# Seventeen-residue framing aside

A glutamate sits beside an isoleucine in a surface loop of a pentapeptide repeat-containing protein from Nonomuraea, placing a negative charge next to a hydrophobic side chain. This protein, possibly just one domain of it, is the target, and the binder is a 123-residue nanobody. All structures and binding effects described here are computed, and none is measured.

Target: MFGTTTFIDVAFIEATFNSGTTFGWATFTGFAFFDGAAFSGDAGFEGATGLEGAKLHDVRIAPAEVERRWPAAWREEPSVDGWRTLRLAAEPSGGPEDSGG

Starting nanobody: QVQLVESGGGLAQAGGSLRLSCAASGRTISDYTMAWFRQPPGKEREFVAAGSASGRYTYYADSVKGRFTISRDNAKNTVYLQMNSLKPEDTAVYYCAAADRYYSGSPAGFDYWGQGTQVTVSS

Modelled complex:
């Protein structure tokens, strides 16, 4: 077992995450802003904690046959044109997604 | 790489205003999320405000919401923090920070930091 990486007050706003992006077993404290981010390749969040309050407005997930593991606090959902999006698992599904702000 | 230099700090009275500037060089700020952090005396550095490269997203710590405004001027390659209704609790060294928008592998958060500018608010 390795120790965890801790992120304190991170903003990945409008970021593009390419292949090999990993946050596995990371601990997030403070804010975690992902509004407008895009995931174009595989993504690893297995074991990540502290993301229950993350901002996920307008997150885009490219249609690709890659492995993606999201935190338990997040839910991947369909969006437009074969792309997908993310919501907090505690939010009601099916509503329109607000812009961040 | 981008270099960041803060200015505009100084002494203010409670209830007063200051505007901090963060001049960037090396790269245009239009490609970066820009943020302000502060470190009060004897405390850990804490988040103040952030604004996305597009200007579409802005964020403020609860302690400053409604009083502080982050903005940018791409033509001057400069980010600002307008601080109104200052309180003694706003006393801190204020840092400008920038985050890249493109990641492969293990991301690291804010990549570039200025040297800081002191703000002191007297009661």
């Amino acid at each position: 077992m390795f120790g965890t990486t801790t992120f304190i007050d991170v903003a990945f706003i409008e970021a593009t995450f390419n292949s090999g992006t990993t946050f596995g077993w990371a601990t997030f404290t403070g804010f975690a802003f992902f509004d407008g981010a895009a995931f174009s390749g595989d993504a690893g969040f297995e074991g990540a904690t502290g993301l229950e309050g993350a901002k996920l407005h307008d997150v885009r997930i490219a249609p690709a046959e890659v492995e993606r593991r999201w935190p338990a606090a997040w839910r991947e959902e369909p969006s437009v044109d074969g792309w997908r999006t993310l919501r907090l698992a505690a939010e009601p599904s099916g509503g329109p997604e607000d812009s961040g702000g | 790489q981008v270099q960041l230099v803060e200015s505009g700090g100084g002494l203010a009275q409670a209830g007063g205003s200051l505007r901090l500037s963060c001049a960037a060089s090396g790269r245009t700020i239009s490609d970066y999320t820009m943020a302000w952090f502060r470190q009060p005396p004897g405390k850990e550095r804490e988040f103040v405000a952030a604004g996305s490269a597009s200007g579409r997203y802005t964020y403020y710590a609860d302690s400053v919401k409604g009083r502080f405004t982050i903005s940018r001027d791409n033509a001057k390659n400069t980010v600002y923090l307008q601080m109104n209704s200052l309180k003694p609790e706003d006393t801190a060294v204020y840092y400008c920070a920038a985050a890249d928008r493109y990641y492969s592998g293990s991301p690291a958060g804010f990549d570039y930091w200025g040297q800081g500018t002191q703000v002191t608010v007297s009661s």

Numbering runs sequentially along each chain, without an antibody scheme. In CDR2 of the starting nanobody, S52 and S54 meet that glutamate, target E14. Binder Y57 and Y59 lie against its neighbour, target I13, and hydrogen-bond to target D58 and D35, respectively. Framework F47 rests on target F31 and F33, while Y103 and P107 of CDR3 cover target F12 and F17.

Each round makes substitutions in the reference, the best design so far, and is compared with it.

## Round 1: S52H+F110V

With S52H+F110V, the modelled interaction gets much weaker. In the reference, binder S52 fits against target I13 and E14, and binder F110 against target A11. The variant has no reliable placement on the target. Histidine may crowd the first spot, or valine may underfill the second.

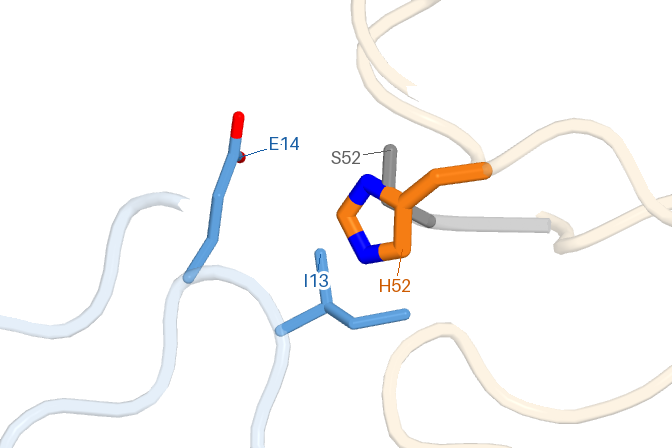
S52H beside target I13 and E14, with the old side chain gray, the new one orange and target residues blue. The close-ups each come from a single predicted structure, whose polar contacts are dashed; some don't hold up in repeat predictions, and the text doesn't count them.

## Round 2: S54E

S54E performs about as well as the reference in silico. Binder S54 hydrogen-bonds to target E14 through both side chain and backbone, whereas the glutamate only rests against it. The salt bridge from binder R56 to target D58 also goes. These bonds appear dispensable, but nothing is gained and the reference stays.

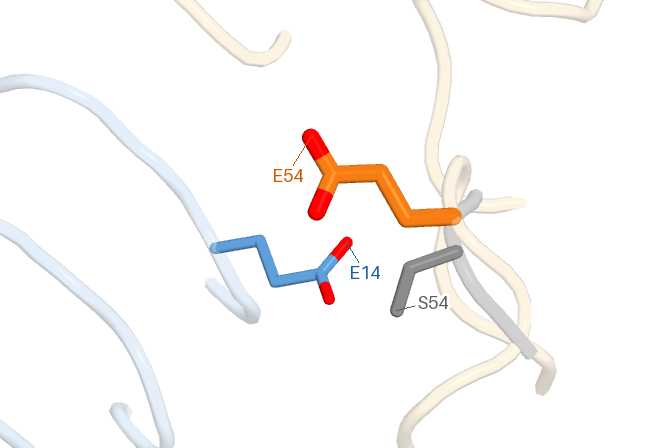
S54E with target E14.

## Round 3: G105S+S106T

G105S+S106T leaves predicted binding essentially unchanged. The backbone hydrogen bond between binder G105 and target T22 gives way to light contact with target G20, T21 and T22, and binder position 106 grazes T22 as before. A new bond from the backbone of binder Y103 to target T21 may compensate. Neither substitution is kept.

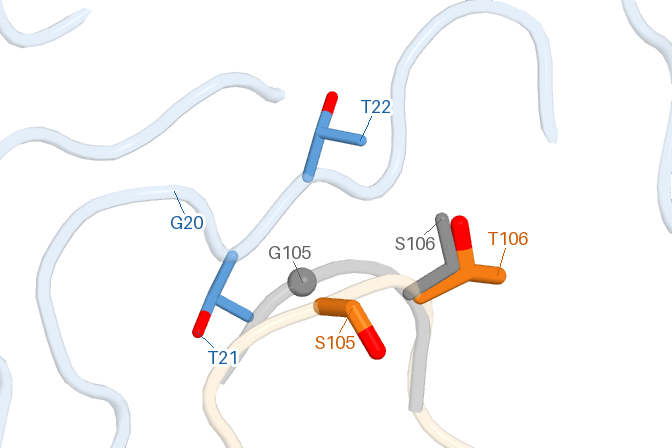
G105S+S106T near target G20, T21 and T22.

## Round 4: S52R+Y57L

The S52R+Y57L variant is less likely to bind, by the model. Binder R52 forms a salt bridge with target E14, but L57 only brushes target E14 and D58, giving up the tyrosine's broad packing and hydrogen bond. The nanobody shifts: its Y103 gains packing on target T21 and F23, while its S54 and R56 lose their polar links. The new charge pair seems too little to cover these losses.

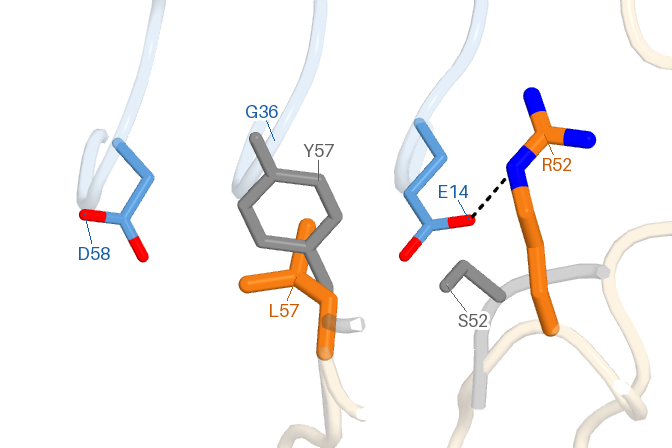
S52R+Y57L with target E14, G36 and D58, the old binder laid onto the new pose.

## Round 5: S54T+A99T

S54T+A99T underperforms by a wide margin in silico, and no dependable complex emerges. Beforehand, binder S54 bonds to target E14 and binder A99 just reaches target A11. Threonine branches close to the backbone and could crowd either position. Since position 54 accepts glutamate, suspicion leans toward position 99, though neither threonine is tested alone.

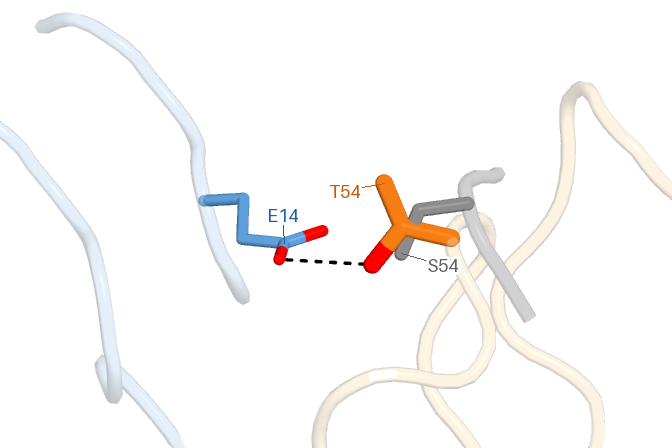
S54T next to target E14.

## Round 6: Y57E

Y57E is expected to be a weaker binder. The tyrosine spreads over target I13, E14, D35 and G36 and hydrogen-bonds to target D58, while glutamate keeps only a light touch on E14. Binder S52, R56 and R101 lose contacts too. The missing ring is a likely cause, perhaps compounded by a negative charge among acidic target residues.

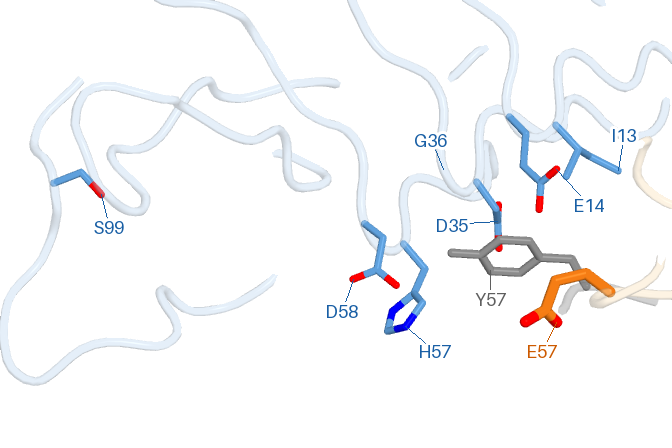
Y57E among target I13, E14, D35, G36 and D58.

## Round 7: T58Q

After T58Q, the modelled interaction is about as strong as before. Neither side chain at binder position 58 makes lasting contact with the target, although it lies between two interface tyrosines. That probably explains the indifference, and the starting design remains the reference.

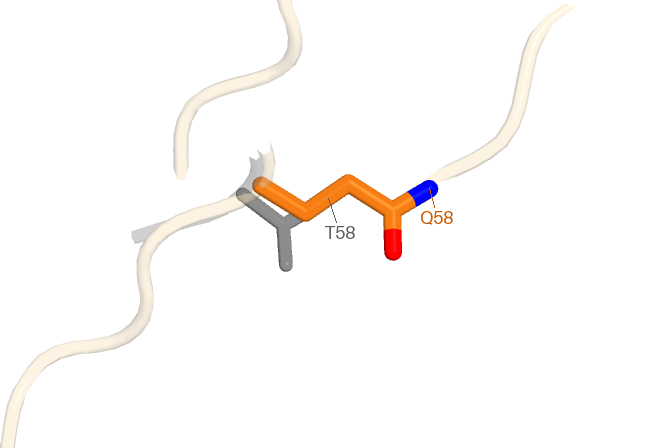
T58Q, with no target residue close enough to be drawn.

## Round 8: G109E

G109E outperforms the reference in silico. Binder G109 only skims target F12, but the glutamate hydrogen-bonds to the backbone of target I8, in a strand. A carboxylate is a good acceptor for an exposed backbone NH.

The nanobody also repositions. Its P107 gains packing on target F7, and its A108 lies against target F12 and bonds backbone to backbone with target A11. Binder T33, S52 and S54 give up some contact with target I13 and E14. The new CDR3 attachment apparently outweighs this, and G109E is carried forward.

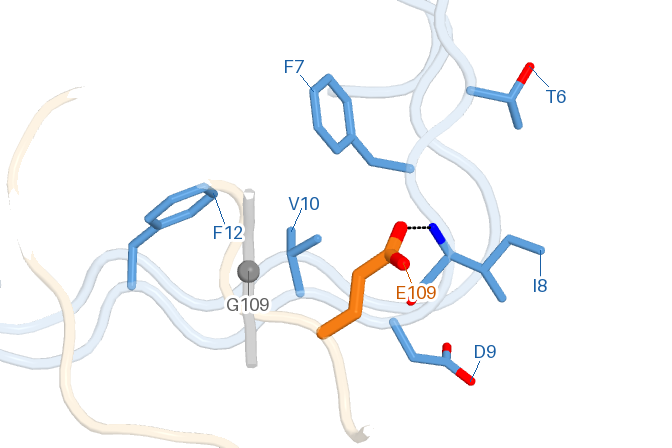
G109E with target F7, I8, D9 and F12.

## Round 9: P107R

P107R makes the modelled interaction weaker. Proline sits against the ring of target F7, whereas arginine only grazes target T5 and F7. The pose moves, restoring contacts from binder S52 and S54 to target E14. However, binder A108 loses its backbone bond to target A11, and binder F37 and F110 leave target F31. In this loop sequence, arginine seems unable to settle without disturbing its neighbours.

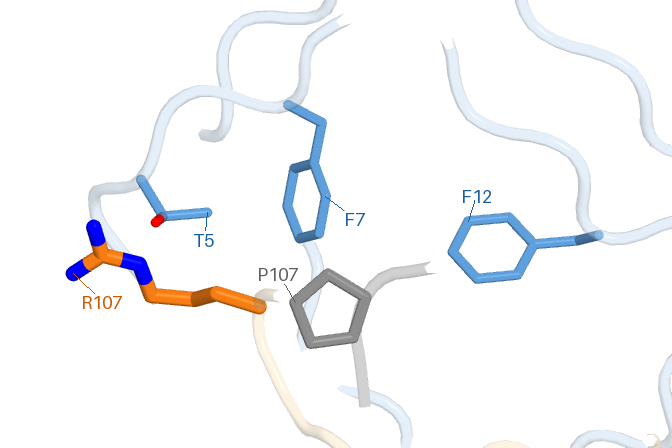
P107R near target T5, F7 and F12.

## Round 10: Y57N+E109L

By the model, Y57N+E109L is far less likely to bind. No convincing pose is found. Asparagine is too small to match the tyrosine's coverage from target I13 to D58, and a leucine side chain cannot hydrogen-bond to the backbone of target I8. Either loss could be responsible.

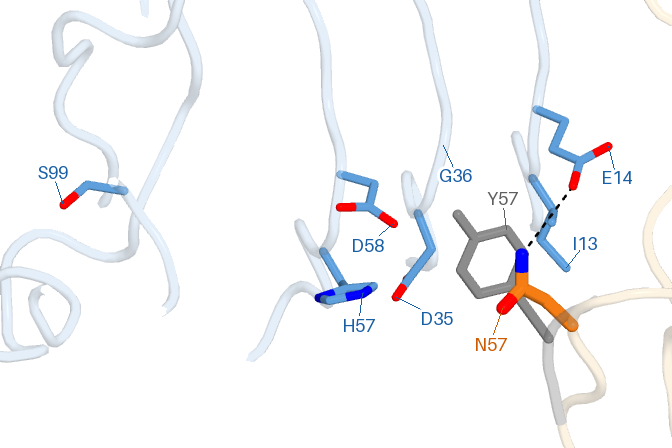
Y57N with target I13, E14, D35, G36 and D58.

## Round 11: R101V+P107R

R101V+P107R underperforms the reference in silico. Binder R101 has only marginal contact with target E14, and V101 forms a backbone hydrogen bond with target T16. Meanwhile, binder position 107 trades its packing on target F7 for a glancing contact with target F12. The result resembles P107R alone, suggesting that valine does not repair that loss.

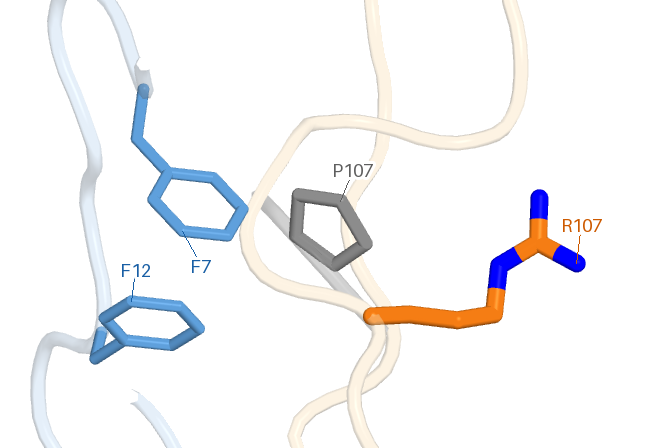
P107R alongside target F7 and F12.

## Round 12: Y57L+G105P

Y57L+G105P is expected to be a much weaker binder, and the model cannot place it with confidence. Leucine lacks the flat ring that lies on target I13 and E14 and the hydroxyl that reaches target D58. Binder G105 has no stable target contact in this reference, but proline restricts the backbone and could distort CDR3. The two effects cannot be separated.

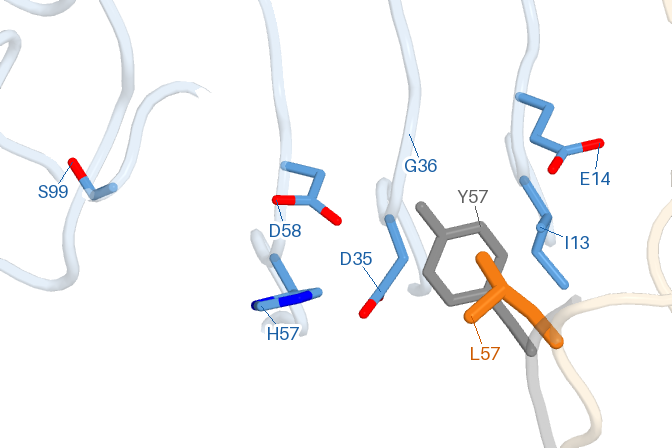
Y57L amid target I13, E14, D35, G36 and D58.

## Round 13: S52T+R56Y

Under S52T+R56Y, the modelled interaction weakens sharply, leaving no trustworthy pose. In the reference, binder S52 nestles against target I13 and binder R56 now forms a salt bridge with target E14. Tyrosine removes that charge pairing, and threonine adds a methyl group where space may be tight.

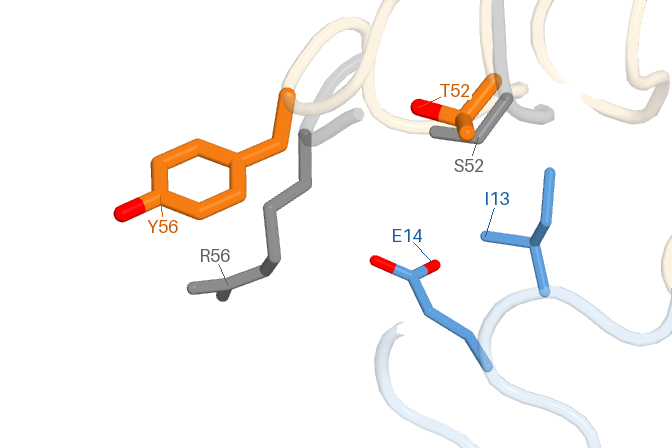
S52T+R56Y with target I13 and E14.

## Round 14: Y57R

Y57R is much less likely to bind, by the model. A positive charge might seem to suit target E14, D35 and D58, yet the variant finds no well-defined position. Glutamate is also unfavourable here, so the site probably depends more on the tyrosine's shape and hydroxyl than on either charge.

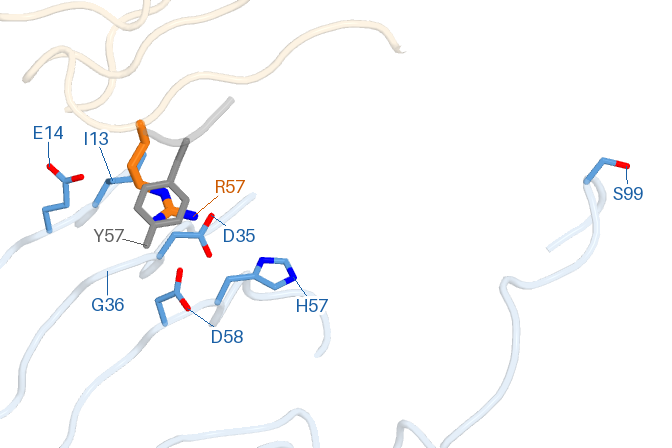
Y57R surrounded by target I13, E14, D35, G36 and D58.

## Round 15: P107R+A108G

With P107R+A108G, the modelled interaction gets stronger. Binder R107 now keeps the packing on target F7 and adds a hydrogen bond to the backbone of target T6. Binder G108 gives up alanine's contact with target F12 but preserves the backbone bond to target A11.

P107R alone is unfavourable on this same reference, so the glycine makes the difference, plausibly by giving the loop freedom to seat the arginine. A108G is not tested by itself. Both substitutions join G109E in the reference.

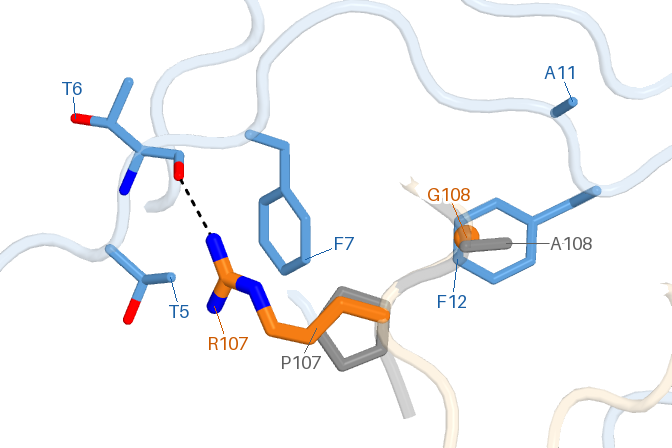
P107R+A108G with target T5, T6, F7, A11 and F12.

## Round 16: A50F+S52F

In silico, A50F+S52F underperforms severely and yields no credible complex. Binder A50 lightly meets target F33, and binder S52 lies against target I13. Two added rings probably overfill this space. Every variant that enlarges position 52 fares worse, although each carries a second substitution.

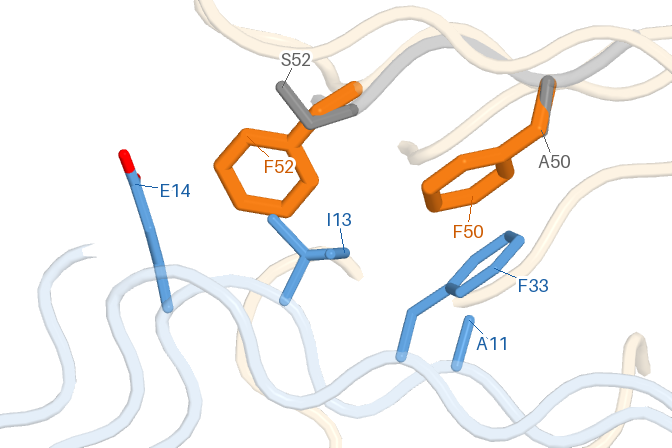
A50F+S52F near target A11, I13, E14 and F33.

## Round 17: Y103R+D111S

Y103R+D111S is expected to be a stronger binder and becomes the reference. Binder Y103 packs against target F12, F17, T21 and F23, while R103 holds no persistent contact. Binder position 111 stays clear of the target before and after. These contacts do not explain the gain. Both substitutions make the nanobody more positive, which might suit an acidic target, but neither can be credited alone.

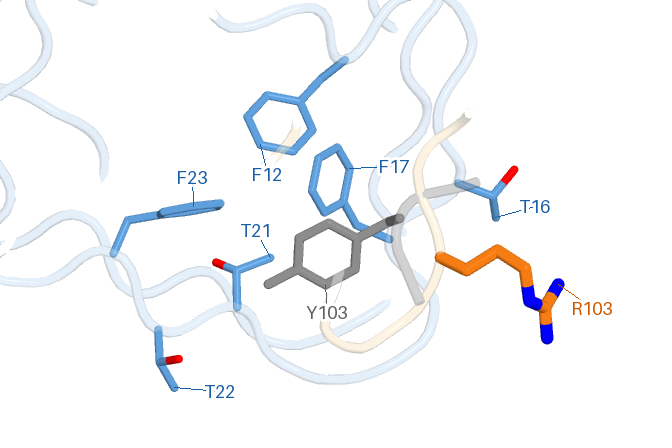
Y103R with target F12, F17, T21 and F23.

## The resulting design

The best design overall carries Y103R+P107R+A108G+G109E+D111S, all in CDR3. It far outperforms the starting nanobody in silico, and its interface is predicted with confidence.

Final nanobody: QVQLVESGGGLAQAGGSLRLSCAASGRTISDYTMAWFRQPPGKEREFVAAGSASGRYTYYADSVKGRFTISRDNAKNTVYLQMNSLKPEDTAVYYCAAADRYRSGSRGEFSYWGQGTQVTVSS

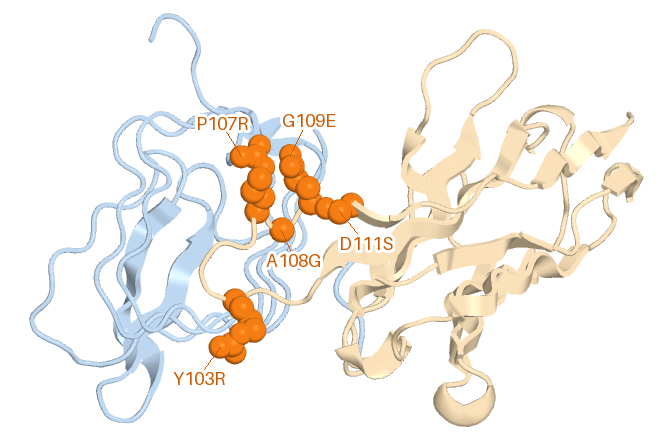
The whole final complex, with the target pale blue, the binder pale orange and the side chains that differ from the start as orange spheres.

## What this target wants from a binder

The predictions favor aromatic side chains over the target's hydrophobic patches. Binder Y57 and Y59 cover target I13 while their hydroxyls reach target D58 and D35. Binder F37, F47 and F110 gather on target F31, and binder Y102 covers target F12, A15, T16 and F17. Of these, position 57 is the best tested, and no replacement there succeeds.

Along target T6 to A11, the predictions favor hydrogen bonds to the backbone. Binder E109 bonds to target I8 and R107 to target T6, with both resting on target F7, while flexible G108 bonds to target A11. Near target E14, the final model keeps a small serine at binder position 52 and a positive arginine at 56. Binder positions 54 and 58 tolerate at least some change.

The modelled results argue against replacing binder Y57 or introducing R107 without G108. With less certainty, because the evidence comes from paired substitutions, they also discourage added bulk at binder positions 50, 52 and 99, proline at 105, and loss of F110 or E109.